The target is the fibrillarin-like rRNA/tRNA 2'-O-methyltransferase from Methanothermobacter thermautotrophicus.

Target sequence: MYAVKEVKGMDGVFIMNNSLLTINPNPGVKVYGERIIDWGGREYRVWDPRRSKLAAAILNGLRGFSLNSDSRVLYLGASAGTTASHISDIVTDGRVYCIEFSPRMMRELLGVCESRKNMAPLLEDASRPLSYLRMVEAADLVYCDVAQPDQTRLFIENMDCFLKRDGYGLIMIKARSIDVTRSPRKIFREEVGKLESSGFRIIDQVGLNPYEKDHMAVLVKRDV

Starting minibinder: MIKKRYKINEEYLKKHPEEFKKGIEESIKKYKEVVKEEDLSKRERRLFKALLNKQLKVLKKVQ

Predicted starting complex, target first:
Amino acid sequence: MYAVKEVKGMDGVFIMNNSLLTINPNPGVKVYGERIIDWGGREYRVWDPRRSKLAAAILNGLRGFSLNSDSRVLYLGASAGTTASHISDIVTDGRVYCIEFSPRMMRELLGVCESRKNMAPLLEDASRPLSYLRMVEAADLVYCDVAQPDQTRLFIENMDCFLKRDGYGLIMIKARSIDVTRSPRKIFREEVGKLESSGFRIIDQVGLNPYEKDHMAVLVKRDV
Amino acid sequence: MIKKRYKINEEYLKKHPEEFKKGIEESIKKYKEVVKEEDLSKRERRLFKALLNKQLKVLKKVQ
Repeated sequence: MYAVKEVKGMDGVFIMNNSLLTINPNPGVKVYGERIIDWGGREYRVWDPRRSKLAAAILNGLRGFSLNSDSRVLYLGASAGTTASHISDIVTDGRVYCIEFSPRMMRELLGVCESRKNMAPLLEDASRPLSYLRMVEAADLVYCDVAQPDQTRLFIENMDCFLKRDGYGLIMIKARSIDVTRSPRKIFREEVGKLESSGFRIIDQVGLNPYEKDHMAVLVKRDV
Repeated sequence: MIKKRYKINEEYLKKHPEEFKKGIEESIKKYKEVVKEEDLSKRERRLFKALLNKQLKVLKKVQ
């Protein structure tokens, strides 16, 4: 029998037999069909690394990443809210601003947000942060999972708008959204170079294999 | 009254005033189109209208 243990240095993130977990704020309710575990009088949602790139990055040893219960998170590319719901479980006294461009995805995201008061869905284009400039608080984390060729530029622009001086940026770089013909390693090097030349220092980077091919998570902070 | 949590946003606004207004206007246009989609449930339409109203309030402050 495996015990649930809080991951060291990651308040609100738990692990049991190599499965990441977050506390379920809505007992018995699933967001994306995930497993639910009862342990020690508490209900947890299994945080599936095949459905969440952030879970994959944490399981692959991403270091220096942490949130606290009152963190403000700007989530770029929230889709149906899978990863954002797990972040919502962590930042119980904070807020997750979920930017999603697709009305189709937003309809699913709205369903997730309705039972989660700390999630704020915004039907906006992440490449145009000025459209939501006054709707989003200064962020402790800017999280980017936007599959398009200029993903790193829009990530940088959103950090310029919203990221607190002591905040983190975390981008999930999908090499094949940038260029289908060049080697992923060269693409990753160039995108990391853009971050460094834009005033950010690299805290850590991890590949997402085996959960996602040709993906890399890059954690940054302001270089000032 | 602007809360301390929005301070970074106001600094960015000073650099891009016309782009800011244009961005809000484009956002509002999109919300208005989505709210009118016929396949929305009553609940979904209410939620999108709430988002539209939030942006309309922001636009009024910059006009």

The structures and binding effects described here, however plausible, are computed rather than measured.

The first mutant combines L to V at position 51 with V to I at position 58. Compared with the starting design, our initial reference, it shows a predicted loss of affinity. Binder L51 grazes target L110 and P121, while the shorter valine finds no lasting partner. The binder shifts, and position 58 trades target R134 for M135. Either edit could be responsible.

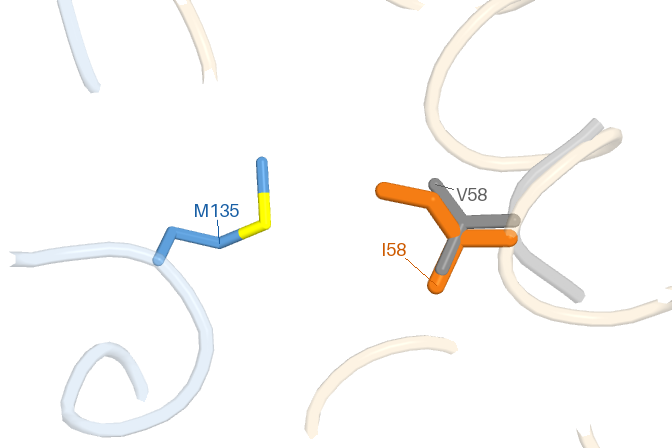
V to I at position 58 near target M135, with the old side chain gray, the new one orange and target residues blue. Only one of the repeated predictions is pictured each time, with dashes for its possible hydrogen bonds; a bond that most other predictions lack is treated as absent in the text.

Pairing I to W at position 8 with L to V at position 51 raises a flag for predicted affinity loss. The tryptophan extends a contact with target C161 to D160, F162 and R165, and the valine meets target M135. Elsewhere, salt bridges to target R128 and E114 disappear. Valine at position 51 is a suspect in both mutants, but neither isolates it.

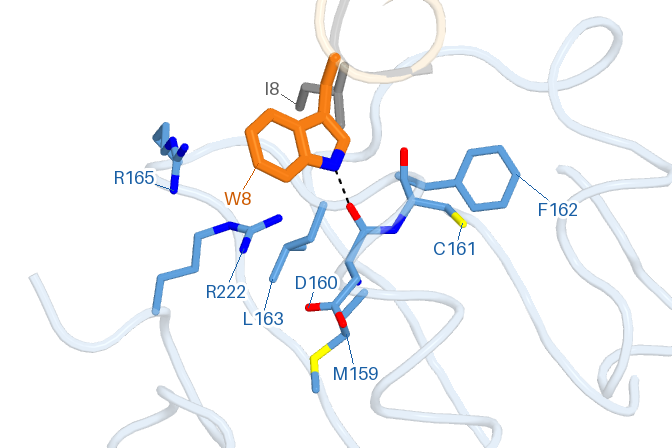
I to W at position 8, with target D160, C161, F162 and R165.

Relative to the reference, N to F at position 9 seems to disfavor the modelled complex. The asparagine donates a hydrogen bond to the backbone of target L133. Phenylalanine rests against target L133 and C161 but cannot make that bond, which may explain the loss.

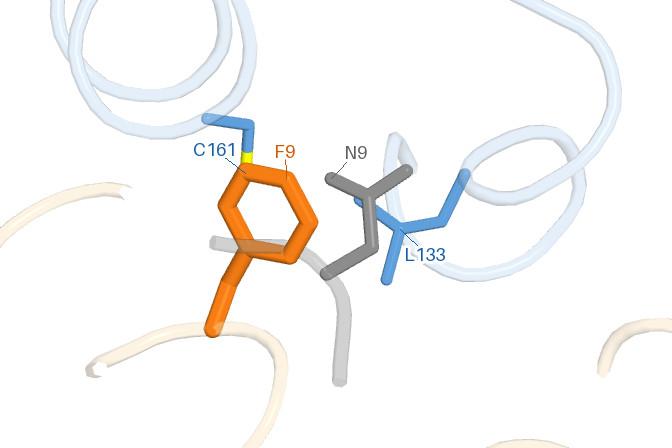
N to F at position 9, beside target L133 and C161.

Here's what H to L at position 16 does: it sharply lowers predicted affinity. The histidine sits in a loop against target L130, but the mutant cannot be placed reliably on the target. Leucine would seem a reasonable neighbor for leucine, so the contacts leave this unexplained.

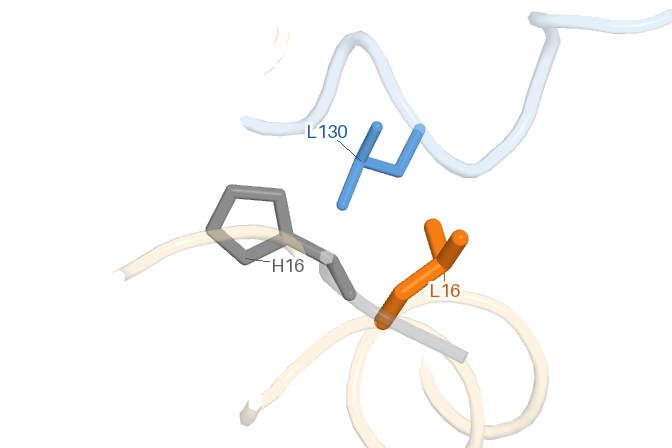
H to L at position 16, with target L130.

With Y to F at position 12, computed target engagement is greatly improved, and this mutant becomes the reference. The tyrosine, in the first helix, lies against target L130, D160 and C161. Without its hydroxyl, the ring settles against target L133 and R134 instead, and the binder shifts. Binder R5 now forms hydrogen bonds with target R95 and the backbone around C113 and R116. The less polar ring probably helps by favoring this new seating, which engages the binder's N-terminal loop.

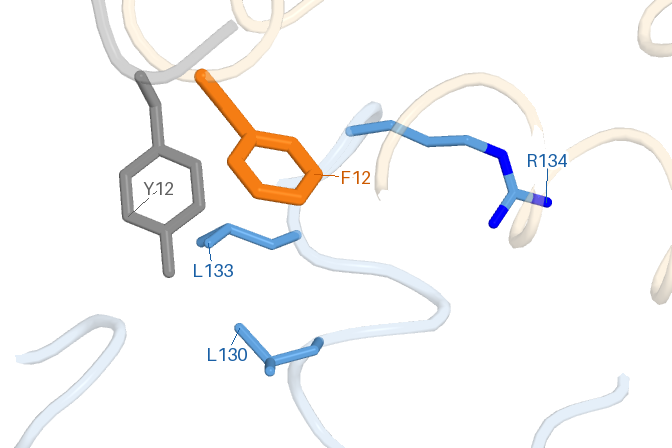
Y to F at position 12, among target L130, L133 and R134.

Combining R to E at position 5 with Y to F at position 6 is predicted to be a major setback. In the reference, binder R5 bonds to the target backbone at C113, E114, R116 and M119. Binder Y6 lies across target A120, P121, L122 and M135 and bonds to the P121 backbone. In the shifted mutant, glutamate touches target A138 and phenylalanine has no stable partner. Both edits remove hydrogen bond donors, so either could be to blame.

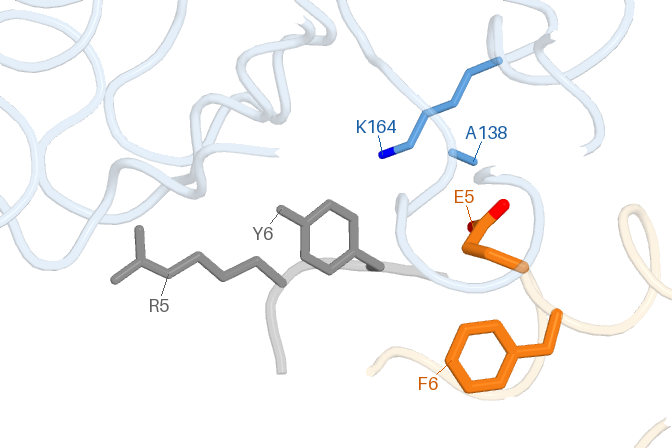
R to E at position 5 and Y to F at position 6, with target A138 and K164.

Compared with the reference, the binder carrying R to T at position 5 shows a large loss of predicted affinity. Threonine keeps the hydrogen bonds to target R95 and M119 but loses those to C113, E114 and R116. It is probably too short to span the backbone carbonyls that arginine's broad tip can reach.

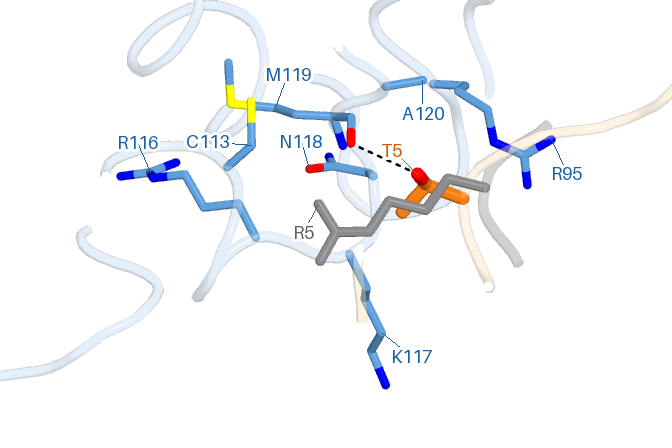
R to T at position 5, with target R95, C113, R116 and M119.

D to E at position 39 registers as a possible no-op for computed affinity. Either acid in this loop forms a salt bridge with target R107. The longer glutamate also reaches target R104, with no evident benefit, and the edit is not kept.

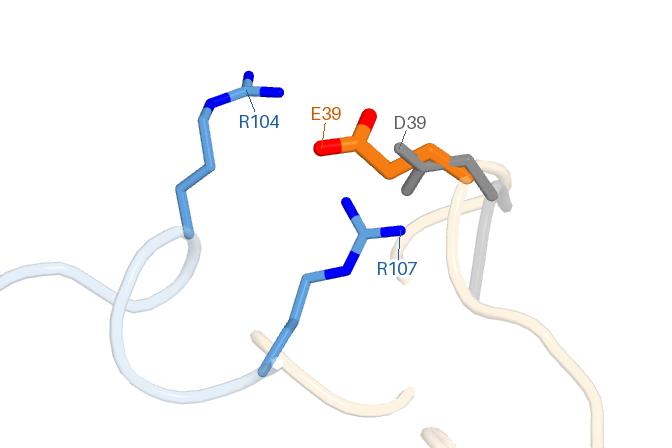
D to E at position 39, beside target R104 and R107.

Together, D to E at position 39 and R to K at position 46 seem to leave predicted complex formation about the same, so the reference stands. The bridge to target R107 survives, while position 46 loses its bridge to target E114. That link may be dispensable because binder R43 also pairs with the same glutamate.

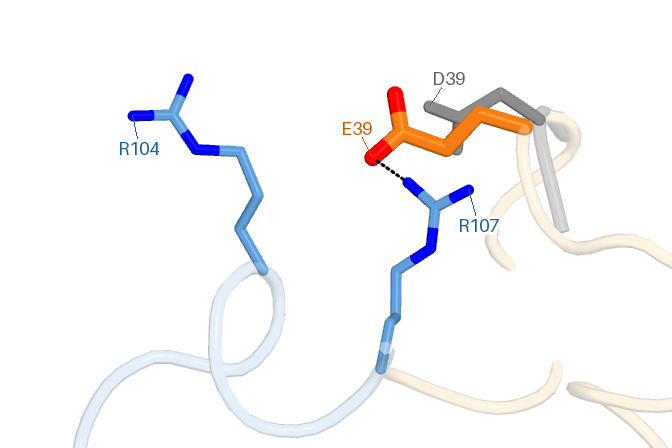
D to E at position 39 in the double mutant, with target R104 and R107.

What does Y to M at position 6 do? It lowers predicted affinity steeply. The methionine ends up against target P129, E157, D160 and C161, away from the tyrosine's strand, and binder R5 loses hydrogen bonds as the binder shifts. A flexible chain with no ring or hydroxyl apparently cannot hold this loop in place.

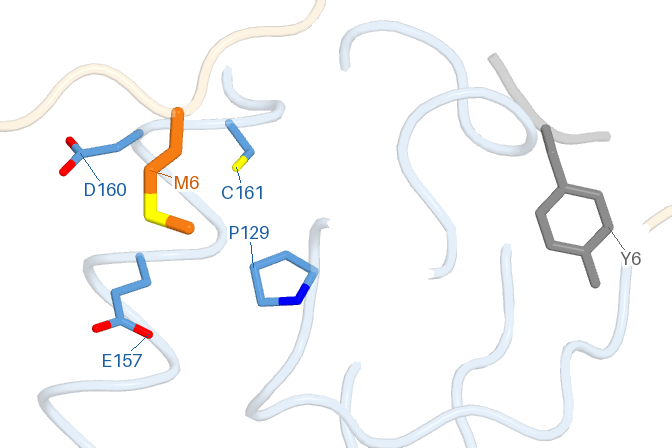
Y to M at position 6, with target P129, E157, D160 and C161.

With F to W at position 12, modelled target engagement is much reduced relative to the reference. The binder docks differently, with the ring on target L130 instead of L133 and R134. Tyrosine also sits by target L130, suggesting that the favored spot accepts neither extra bulk nor a polar group on the ring.

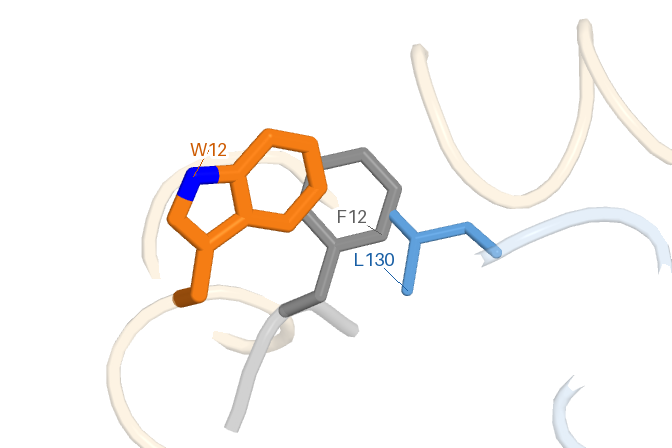
F to W at position 12, beside target L130.

R to K at position 5 is likely a large setback for predicted binding. The hydrogen bonds to the target backbone vanish, lysine lands near the similarly charged target K164, and binder Y6 loses hold of target A120 and P121. Positive charge alone seems insufficient without arginine's flat array of donors.

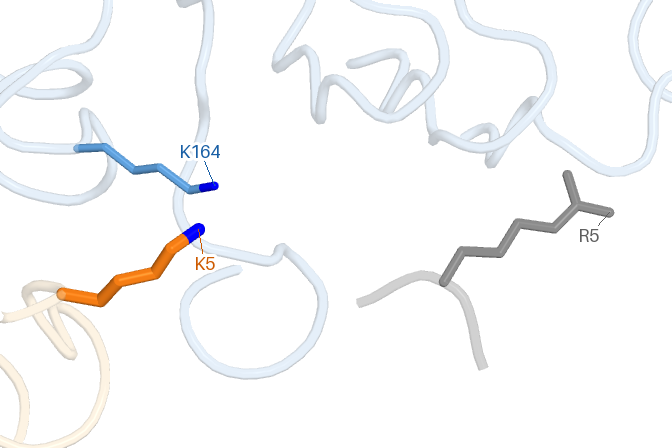
R to K at position 5, near target K164.

Against the reference, the mutant with K to R at position 30 and E to D at position 44 shows a large predicted loss of affinity. Binder K30 bonds to the target's L123 backbone and pairs with its E124, while binder E44 pairs with target R107. Both edits preserve charge, so reach or shape may matter, but with no trustworthy model of the complex the cause stays open.

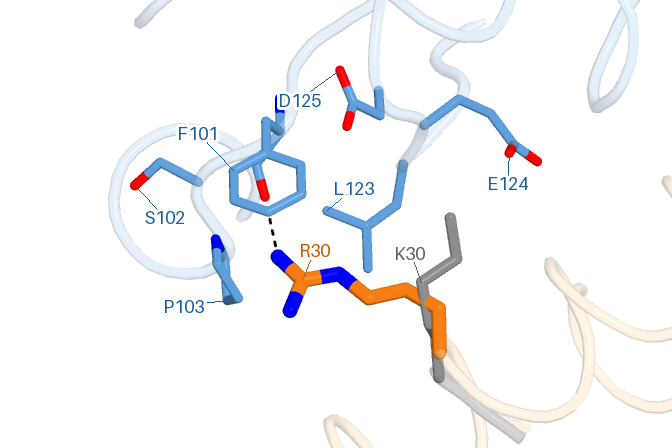
K to R at position 30, with target F101, L123 and E124.

I to F at position 2 earns a flag for a possible gain in computed affinity, and becomes the reference. Isoleucine only brushes target L110, whereas the ring nestles against both L110 and P121. Binder K4 and K7 also gain backbone hydrogen bonds to target R95 and M135, respectively. Filling this hydrophobic patch plausibly steadies the whole loop.

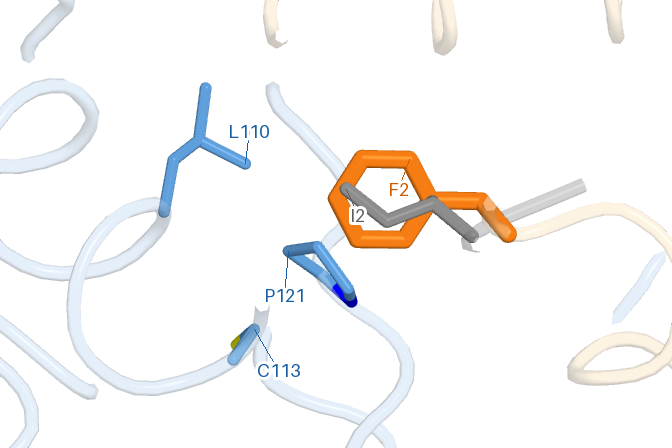
I to F at position 2, among target L110, C113 and P121.

Relative to this reference, L to Y at position 51 seems to strongly disfavor the modelled complex. The leucine, in the third helix, now sits against target L110. Tyrosine merely skims target P121 and L122, and binder K7 loses contact with target M135 and E137. The larger ring may crowd the N-terminal loop.

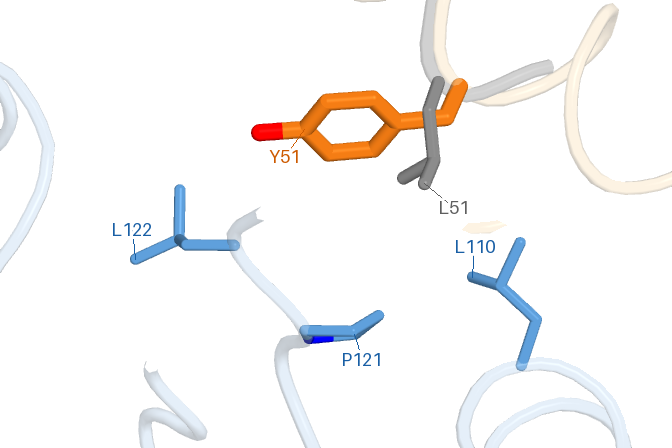
L to Y at position 51, with target L110, P121 and L122.

Here's what K to E at position 4 and G to S at position 23 do together: they raise predicted affinity slightly, and both are kept. Position 4 bonds to target R95 through its backbone either way. In the second helix, serine adds contact with target S131 and a side-chain hydrogen bond to R134. That is an appealing explanation, though the charge reversal could contribute too.

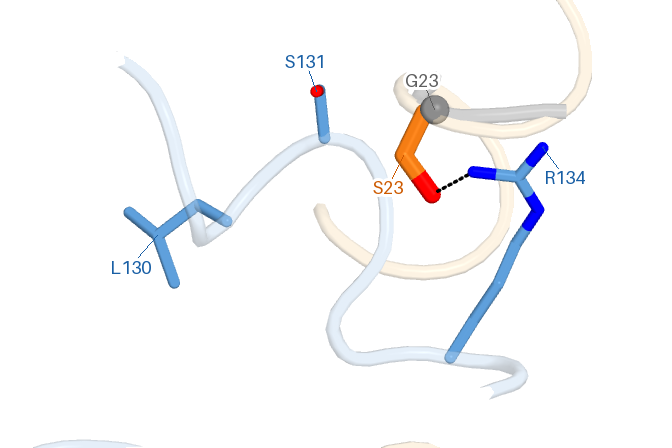
G to S at position 23, beside target L130, S131 and R134.

With I to T at position 24 and K to V at position 54, computed target engagement is slightly improved, making this the reference. Threonine keeps isoleucine's contact with target R134 and adds a hydrogen bond, although binder S23 loses its backbone bond to that arginine. Valine has less contact with target M135 than lysine does, but binder V58 now rests there. The two effects cannot be separated.

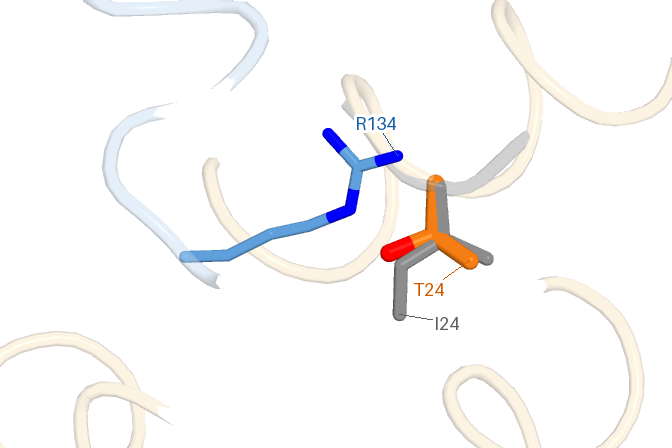
I to T at position 24, beside target R134.

T to Y at position 24 is expected to be a major setback. Tyrosine still touches target R134 but loses the hydrogen bond, and binder F12 and F20 lose contact with that arginine. Since isoleucine is tolerated without the bond, the ring's bulk is the likelier problem.

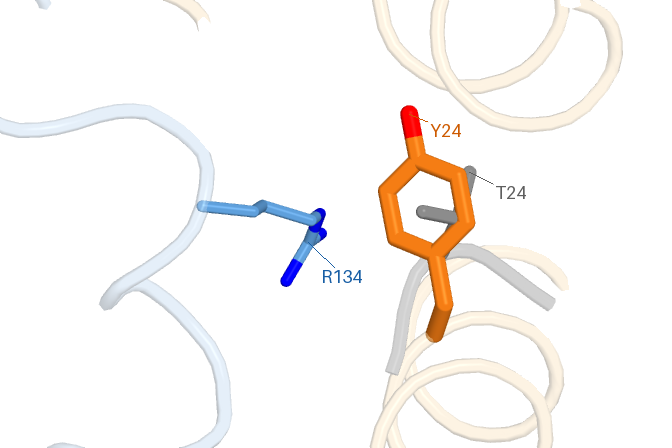
T to Y at position 24, beside target R134.

The best design overall carries F2, E4, F12, S23, T24 and V54, and is predicted to bind far better than the start, with a confidently modelled interface.

Its sequence: MFKERYKINEEFLKKHPEEFKKSTEESIKKYKEVVKEEDLSKRERRLFKALLNVQLKVLKKVQ

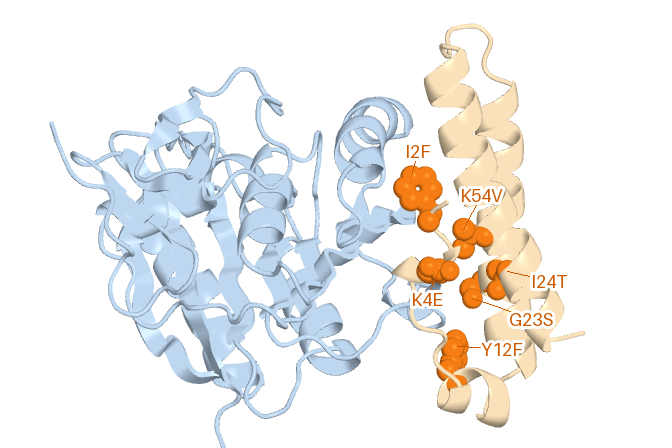
The whole complex, with the target pale blue, the binder pale orange and side chains that differ from the start as orange spheres.

For this target, the predictions favor a binder whose N-terminal loop lies along the target strand around P121. That calls for phenylalanine at position 2, arginine at 5 to bond with the target backbone, and tyrosine at 6 to supply both a ring and a hydroxyl. Phenylalanine at 12 appears to set this arrangement. Around target L133 and R134, the models favor asparagine at 9 and, more tentatively, small hydroxyl-bearing residues at 23 and 24.

Along the helices, binder L47, F48 and L51 cover the hydrophobic patch around target L110. Complementary charges complete the interface: binder E26 meets target R128, K30 meets target E124, D39 and E44 meet target R107, and R43 meets target E114. Positions 39 and 46 tolerate the like-charged swaps tried. The predictions argue against large rings at 24 and 51, tyrosine or tryptophan at 12, leucine at 16, and assuming that a similar side chain can stand in for binder R5 or for the K30 and E44 pair.